# Minibinder substitutions against a Lactiplantibacillus glycosyltransferase

Target glycosyltransferase: MKTIKILMINTIPFNRNGMSMMMMNYYTHFDHKVVQCDFIVNKYIEDDYKNEIVDQGGKVYIFPSRNSHPLRYIKWLSKIMIRNQYDIVYIHGNSATMSAELYAAHKCGITTIVHAHNVKTEHPVLHELLYPYFAKHYDYAFAAGTEAGEWLFRKRQFLVIKNGIDSSDFEFSQSEGTKIRESLGIPEEAKVLIQVGSFTEQKNYPFTMRLIKKLKDSHKVVHLIAVGVGPLLESMKEYCEQNGIQRYVHFVGSQSETGSYYSAADQFIFPSLYESFGIVAAEAQANGLPCLVSEKVPRAIDITGNIKFESLDINDWMEVILNQNFRRSKYTLKQTEQLFALKGLSIGSDALGMQDVFKAIMEGKDIYK

Starting minibinder: MEDEDEDDFEDLEDIDEEDLEKDFEFNEDDELDILLDFAKEVAKSFGIDDDEFPFFYIIFYMLMTGDL

Predicted starting complex, target first:
């Protein structure tokens, strides 16, 4: 099969934001014998992202002044497109200002995809000026969600693009879990809870700390691994000291690799006051952790069935923690991947699907059915 | 953040020097040619005819160059 050559255009700085993370999540899960990507970057790219692209054979082209010098940008883009002869120009953005990229691509005769990521623009006058051109000159329309697609494409068709996780990143490892427990001084026989999230009112760490306190007062000591940072972190540390539970609560800060911390725990807890989805609970399920979550968390987060939704009552949570024998899921890595794929939460499956969409585009097929 | 500002373009060792030289060798005639052609394409998308185009071009010029 002929490799599809794609120019990926990021219209914002390529840092750890949702748009850039989605681009990298797909890129790292493409089969690069099927799809090869070069990248256009606005202003800045994180070093590890750049290294990953280059290590996999992609080129990174950085333009520092897209917004202040759009005409120079257009000419620069056109030269790259002529030299490298891409099959598809795939543009990620928020507004009809993607007309700049569309103009360059159309002058070079290249098929275009535009991907809507937001429900607003910081350039409303220019957006409306360019919108008639934008609407007539993209070939295919993608969106990060229904709302973004409806905002940018109005009554026109678009394909909603899922953004899953790699469940293998969270695979249980007893050796990694043991190393974490040893580094934290947690006894081998201890029951360990884990909570992952920012220390905000939403994530409800005050509830968790009262829960640990009440367990200690009842002589039913458990340990907590608390992963995250945020505005409430220092007050939670103070609460732990004032209530004599600092030995049982392990504040580990923000972690780029959470899988080993999940593997150190026996149960995931998530007492959030509200969630739109709660992706960390999906991560915990990929690790096989039994989950105890607030009834305020959407039922859609249930992937493995090893999850209990409970009212935010400390006594109810103590009852579940102490008197129900939760065990890790017995699914293999392959079975876990299949469960995530059925929910549209497998990036491996999502990337294969995207490659099929690219193939359909190259064949001139309708992709919106 | 106070530290976040718009970085100037710096000489990066990983950048293709041929691309850099081509980009920074732009003359105003090339940019005006692109501006005129792009303005014509946008005007066509609005259904603006040749008699109305000069007025549209002035507005488009001001918006694309940041003179407003």
């Amino acid at each position: 099969m002929k490799t599809i050559k794609i120019l990926m255009i990021n219209t914002i700085p390529f840092n750890r934001n949702g748009m850039s993370m989605m681009m990298m999540n797909y890129y790292t899960h493409f089969d690069h014998k099927v799809v090869q990507c070069d990248f256009i970057v606005n202003k800045y790219i994180e070093d590890d992202y750049k290294n990953e692209i280059v290590d996999q054979g992609g080129k990174v082209y950085i333009f520092p002044s897209r917004n202040s010098h759009p005409l120079r940008y257009i000419k620069w883009l056109s030269k790259i497109m002529i030299r490298n002869q891409y099959d598809i120009v795939y543009i990620h953005g928020n507004s009809a200002t993607m007309s700049a990229e569309l103009y360059a691509a159309h002058k070079c005769g290249i098929t275009t995809i535009v991907h809507a990521h937001n429900v607003k623009t910081e350039h409303p006058v220019l957006h409306e000026l360019l919108y008639p051109y934008f609407a007539k000159h993209y070939d295919y329309a993608f969106a990060a969600g229904t709302e973004a697609g409806e905002w940018l494409f109005r009554k026109r068709q678009f394909l909603v693009i899922k953004n899953g996780i790699d469940s293998s990143d969270f695979e249980f490892s007893q050796s990694e879990g043991t190393k974490i427990r040893e580094s934290l001084g947690i006894p081998e026989e201890a029951k360990v809870l884990i909570q992952v999230g920012s220390f905000t009112e939403q994530k409800n760490y005050p509830f968790t700390m009262r829960l640990i306190k009440k367990l200690k007062d009842s002589h039913k000591v458990v340990h907590l691994i608390a992963v995250g940072v945020g505005p409430l972190l220092e007050s939670m540390k103070e609460y732990c000291e004032q209530n004599g539970i600092q030995r049982y609560v392990h504040f580990v800060g923000s972690q780029s690799e959470t899988g080993s911390y999940y593997s150190a725990a026996d149960q995931f807890i998530f007492p959030s006051l509200y969630e739109s989805f709660g992706i960390v609970a999906a991560e915990a399920q990929a690790n096989g952790l039994p989950c105890l979550v607030s009834e305020k968390v959407p039922r859609a987060i249930d992937i493995t069935g090893n999850i209990k939704f409970e009212s935010l009552d400390i006594n109810d949570w103590m009852e579940v923690i102490l008197n129900q024998n939760f065990r890790r899921s017995k699914y293999t890595l392959k079975q876990t991947e299949q469960l995530f794929a059925l929910k549209g939460l497998s990036i491996g499956s999502d990337a294969l699907g995207m490659q099929d969409v690219f193939k359909a585009i190259m064949e001139g097929k309708d992709i919106y059915k | 953040m106070e530290d976040e500002d718009e970085d100037d373009f710096e000489d990066l060792e990983d950048i293709d020097e041929e691309d850099l030289e081509k980009d920074f060798e732009f003359n105003e005639d090339d940019e005006l040619d692109i501006l005129l052609d792009f303005a014509k394409e946008v005007a066509k998308s609005f259904g603006i005819d040749d008699d109305e185009f000069p007025f549209f071009y002035i507005i488009f010029y001001m918006l694309m160059t940041g003179d407003l």

The site was largely helical. The target's Pro70, Leu71, Ile74, Tyr103, Leu129, Pro132 and Tyr133 formed a nonpolar surface, bordered by the basic Arg72, Lys75 and Lys107. The 68-residue binder met it mainly with its second and third helices. All structures and binding effects here were computed, and none was measured.

## Step 1: F38L

With F38L in place, the binder appeared in the model to fall far short of the current lead, the starting design. Its Phe38, in helix 2, had packed against the target's Ile74, Ser99, Tyr103 and Tyr133. The variant could not be placed reliably, but leucine was probably too small to span that pocket. Phe38 stayed.

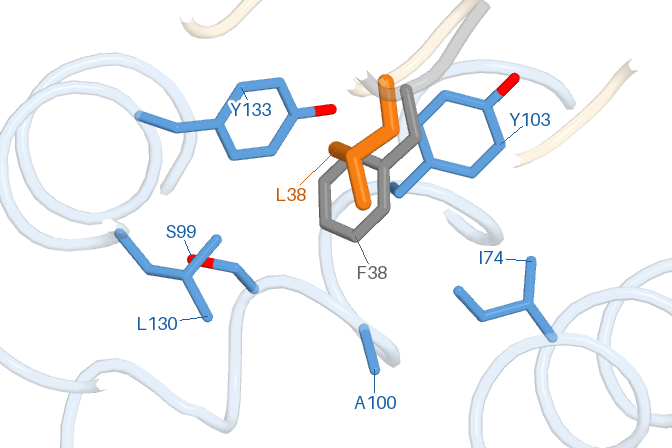
F38L near target Ile74, Ser99, Tyr103 and Tyr133, with the old side chain gray, the new one orange and target residues blue. These views use one predicted model apiece and draw its polar contacts as dashes; the discussion ignores those that don't recur across predictions.

## Step 2: D23V

After D23V, predicted binding moved downward relative to the current lead. The binder's Asp23, in helix 1, had only grazed target Phe63 and Trp76, and valine only grazed Lys79. The binder shifted and made new contacts elsewhere, so the contacts left the decline unexplained. Asp23 was retained.

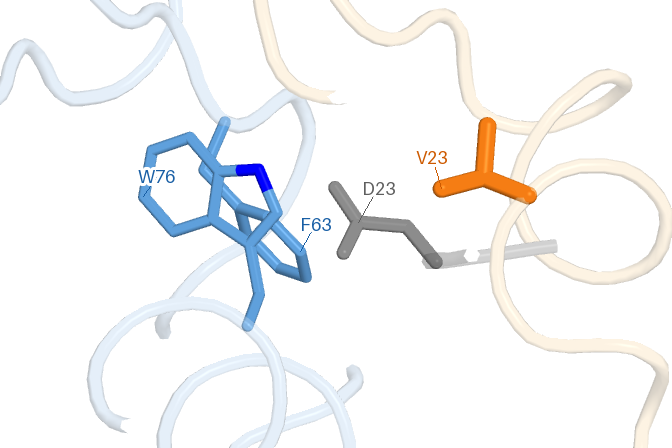
D23V beside target Phe63 and Trp76.

## Step 3: F46R

In this binder, F46R boosted predicted binding. Phe46, in helix 2, had rested on target Leu129 and Pro132. Arginine preserved that packing and added hydrogen bonds to the backbone of Glu128 and Leu129, while the binder's Val42 reached target Leu130 in the shifted pose. A long nonpolar stem ending in hydrogen-bond donors apparently suited a spot offering both hydrophobic surface and backbone carbonyls. This variant became the current lead.

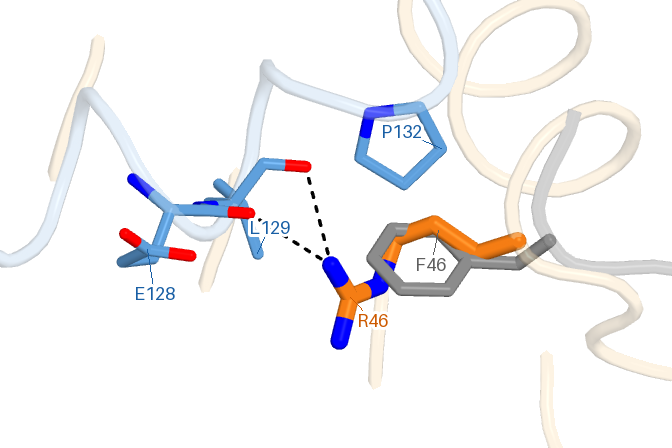
F46R with target Glu128, Leu129 and Pro132.

## Step 4: E21A

E21A did not appreciably move predicted binding to the target. The binder's Glu21, in helix 1, had lain against target Pro64, whereas alanine found no lasting partner. That contact seemed dispensable, and the lead was unchanged.

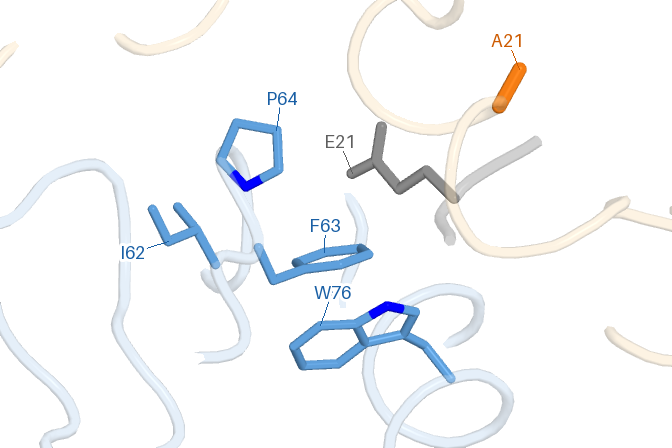
E21A near target Phe63, Pro64 and Trp76.

## Step 5: I34L + E41K + V42I + T65M

Taking on I34L + E41K + V42I + T65M resulted in a large predicted loss of binding. In binder helix 2, Ile34 had packed on target Ile74, Lys75 and Tyr103, and Val42 on Leu130 and Tyr133. Glu41 had touched Tyr133 and formed a salt bridge with Lys107. Thr65, in helix 3, had merely brushed target Leu71.

The variant had no trustworthy pose. Placing lysine opposite Lys107 could have turned attraction into repulsion, but reshaping the nonpolar side chains might also have hurt. None of these substitutions was kept.

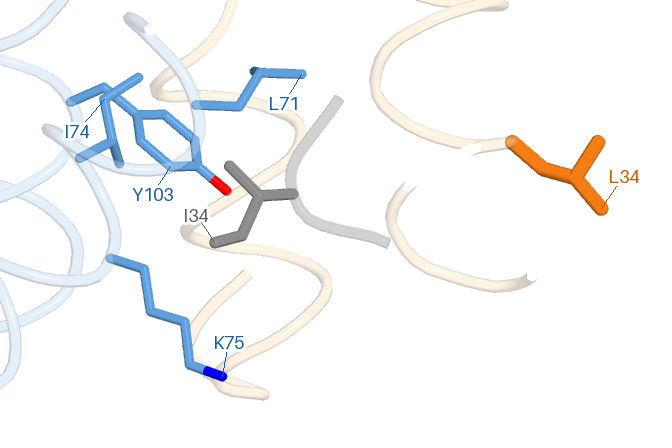
I34L near target Leu71, Ile74, Lys75 and Tyr103, with the variant laid onto the earlier design's pose.

## Step 6: F9Y + D11E + F38L + L63F

With F9Y + D11E + F38L + L63F in place, the binder was predicted to underperform the current lead by a wide margin. In helix 1, Tyr9 lost the contact Phe9 had made with target Tyr44, and Glu11 just reached target Pro64, where Asp11 had been free. In helix 3, Phe63 extended leucine's contact with target Leu126 to Val125 and Leu129.

The binder's Leu38 still met target Tyr103 and Tyr133 but gave up Ile74, Ser99 and Ala100. The salt bridge from binder Glu41 to target Lys107 also disappeared. Given step 1, an underfilled pocket was the likeliest cause, though the other substitutions could have contributed. The set was dropped.

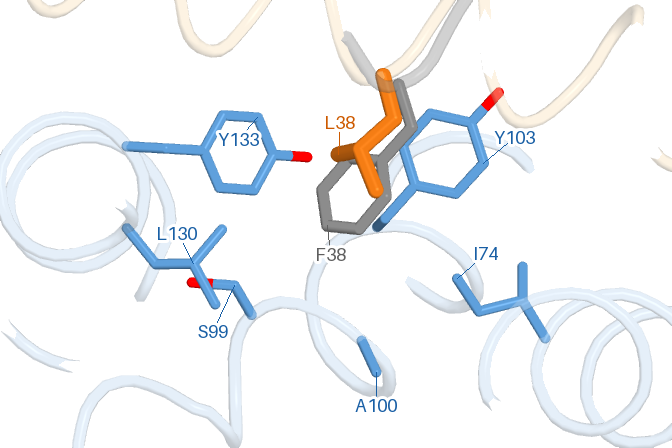
F38L among target Ile74, Ser99, Ala100, Tyr103 and Tyr133.

## Step 7: D5L

Per the model, binding after D5L moved neither up nor down. Neither aspartate nor leucine at this position in the binder's N-terminal loop held a steady target contact, which probably made the charge unimportant. Asp5 remained.

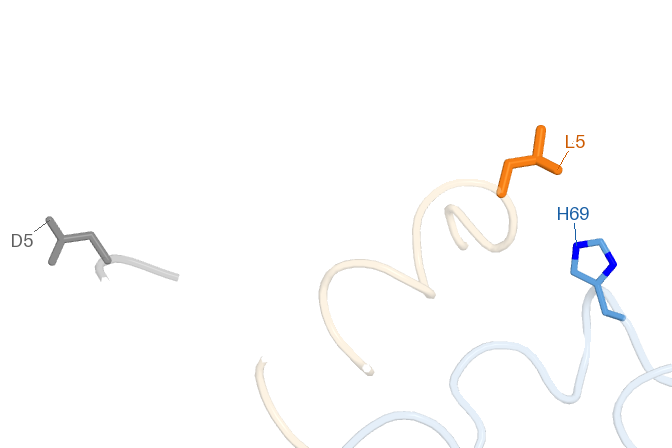
D5L and target His69, with the old binder laid onto the new pose.

## Step 8: E41N

E41N reduced predicted binding. The binder's Asn41 still packed on target Tyr133 but, being shorter and neutral, lacked glutamate's salt bridge to Lys107. A new bridge from binder Asp7 to target Lys43 apparently did not compensate. This supported a role for the negative charge, consistent with step 5, and Glu41 stayed.

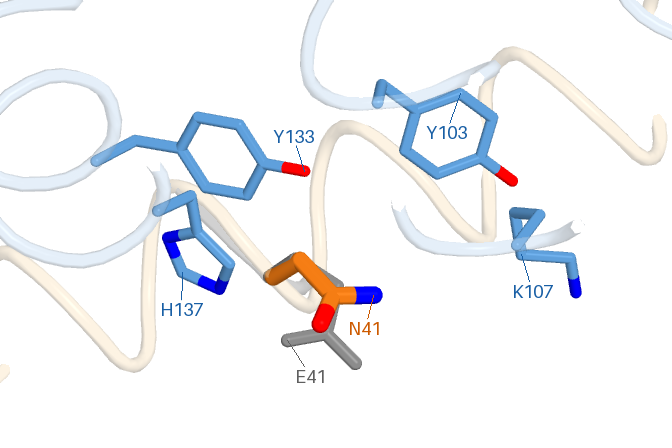
E41N with target Tyr103, Lys107 and Tyr133.

## Step 9: N27E

N27E left predicted binding about where it was. In the loop before binder helix 2, both asparagine and glutamate only skimmed target Lys75, and the added charge formed no salt bridge. Binder Phe24 and Glu25 lost their contacts around target Lys75, Trp76 and Lys79 at no evident cost. The substitution was not adopted.

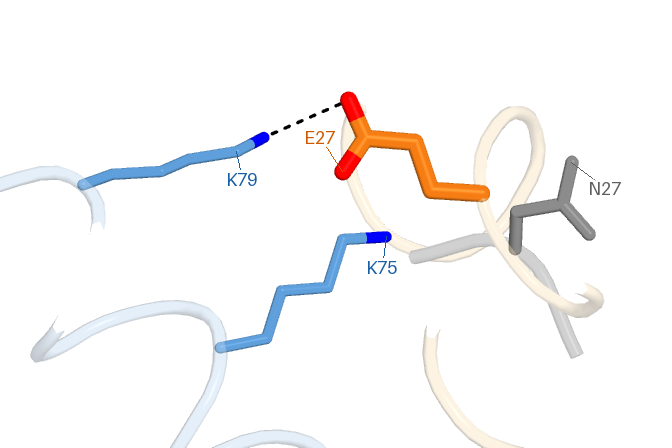
N27E near target Lys75 and Lys79.

## Step 10: F9I

Giving the binder F9I produced essentially no change in computed binding. Isoleucine lost Phe9's packing on target Tyr44 and found no stable replacement, suggesting that the aromatic contact contributed little. The current lead stood.

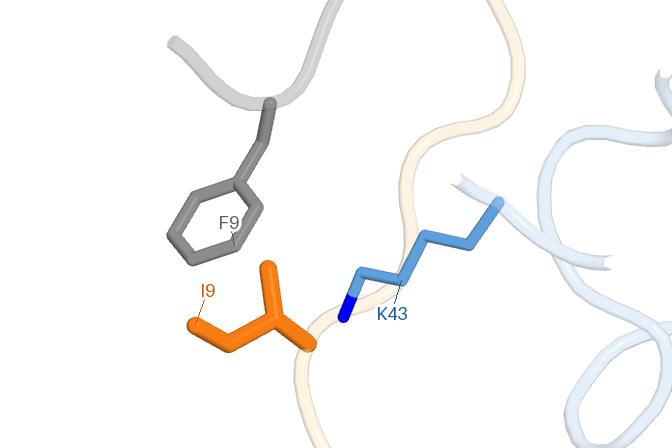
F9I and target Lys43, with the old binder laid onto the new pose.

## Step 11: E13P + L20I + D37R + T65A

With E13P + L20I + D37R + T65A in place, the modelled binder fell far behind the current lead. Its Asp37, in helix 2, had packed on and hydrogen-bonded to target Tyr103 while pairing with Lys107. Arginine kept only a glancing contact with Tyr103, and binder Glu41 lost its own bridge to Lys107. Binder Ile20 lost leucine's packing on target Tyr61, and Ala65 lost threonine's faint touch on target Leu71.

Charge reversal beside Lys107 was a plausible cause. However, binder position 13, though clear of the target before and after, lay in helix 1, which proline could have distorted. The effects could not be separated, and the set was discarded.

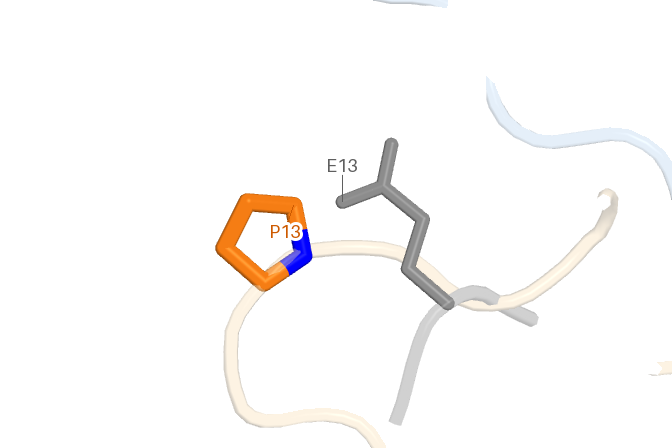
E13P, with the old binder laid onto the new pose and no target residue close enough to draw.

## Step 12: R46K

After R46K, predicted binding dropped relative to the current lead. The binder's Lys46 preserved both the positive charge and the packing on target Leu129 and Pro132, but lost the hydrogen bonds to the backbone of Glu128 and Leu129. Since phenylalanine had also packed without those bonds, arginine's advantage probably came from the reach and geometry of its guanidinium group. Arg46 was retained.

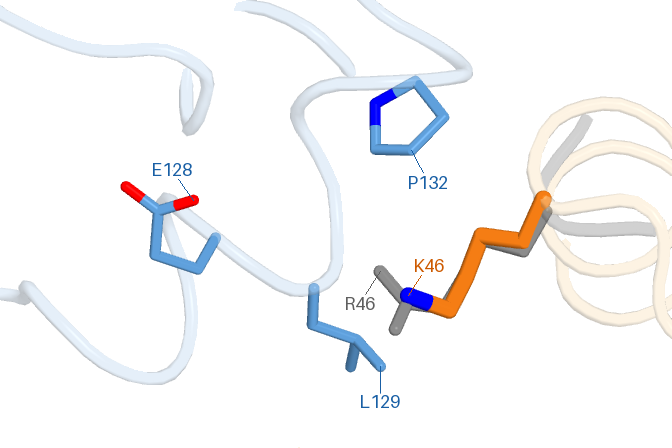
R46K with target Glu128, Leu129 and Pro132.

## Step 13: E4P + F9I + S45A + M64F

Together, E4P + F9I + S45A + M64F improved predicted binding. In binder helix 3, Met64 had contacted only target Pro70, whereas phenylalanine also covered Leu71 and Ile74. In helix 2, Ala45 kept serine's packing on target Pro132 and Tyr133 without its backbone hydrogen bond to Lys136. Binder Pro4 brushed target Lys43, where Glu4 had been free, and Ile9 packed on that lysine in place of Phe9's contact with Tyr44. In the shifted pose, binder Glu2 gained target Asn94, and Val42 left Leu130.

Fuller coverage of the nonpolar patch by Phe64 was an attractive explanation, but only F9I had been tested alone, with a neutral result. All four substitutions were carried into the new lead.

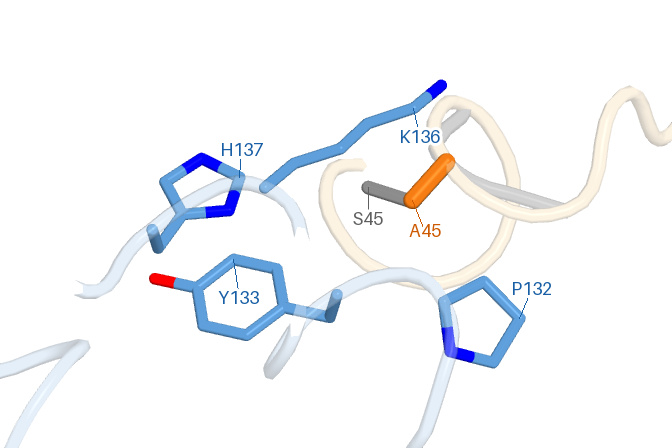
S45A with target Pro132, Tyr133 and Lys136.

## Step 14: D5L

On this new lead, D5L made no appreciable difference to predicted binding. Leucine lost Asp5's marginal contact with target Lys43, and binder Glu2 and Ile9 slipped off target Asn94 and Lys43. These N-terminal contacts therefore seemed to carry little weight. Asp5 stayed.

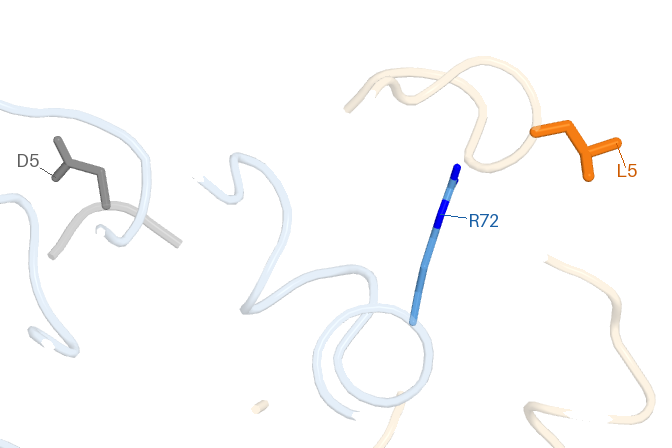
D5L and target Arg72, with the old binder laid onto the new pose.

## Step 15: N27Q

Introducing N27Q resulted in about the same computed binding. Glutamine lost Asn27's light touch on target Lys75, while binder Leu20 and Phe26 came away from target Trp76 and Arg72. As in step 9, this loop appeared tolerant. The lead was unchanged.

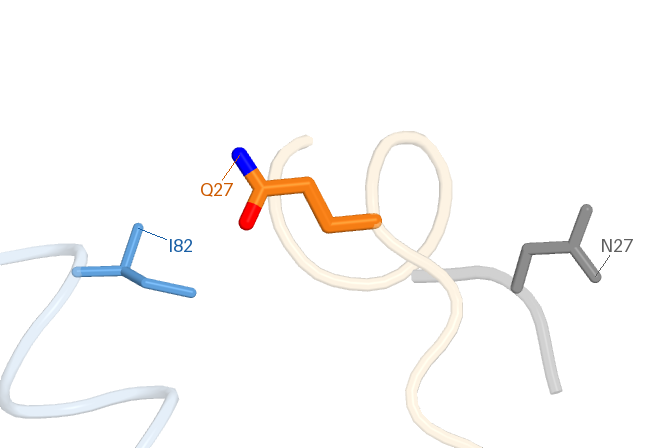
N27Q and target Ile82, with the old binder laid onto the new pose.

## The final design

The best design came from step 13 and carried E4P + F9I + S45A + F46R + M64F. It was predicted to bind far better than the start, with a confidently modelled interface.

Final minibinder: MEDPDEDDIEDLEDIDEEDLEKDFEFNEDDELDILLDFAKEVAKARGIDDDEFPFFYIIFYMLFTGDL

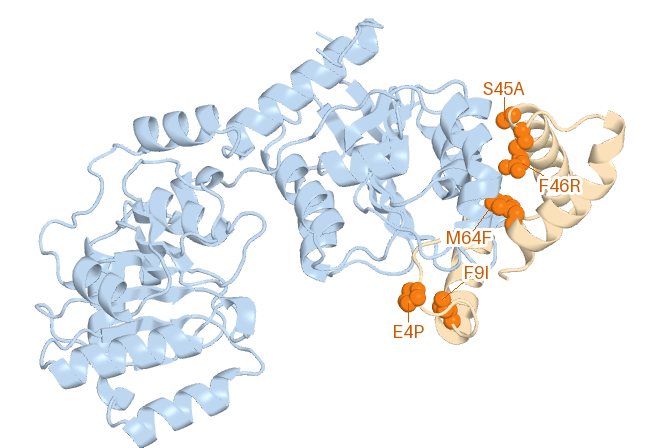
The final complex, with the target pale blue, the binder pale orange and side chains that differ from the start as orange spheres.

## What this target wanted from a binder

The predictions favored an interface built on binder helix 2. Its key side chains were a large aromatic at 38, between target Ile74, Tyr103 and Tyr133, an acid at 41 facing Lys107, and arginine at 46 reaching the backbone of Glu128 and Leu129. Binder Asp37 and Phe64 also looked well suited, to target Tyr103 and Lys107 and to the Pro70 patch respectively, although neither position was varied alone. The same caution applied to the binder's nonpolar Ile34, Val42, Ala45 and Leu63. Its Asp30 and Glu31 paired with target Lys75 and Arg72 but went untested.

The predictions disfavored leucine at binder position 38, valine at 23, asparagine at 41 and lysine in place of Arg46. Positive charge at 37 or 41 also looked best avoided, on the weaker evidence of combined substitutions. The single substitutions tried at 5, 9, 21 and 27 made little predicted difference.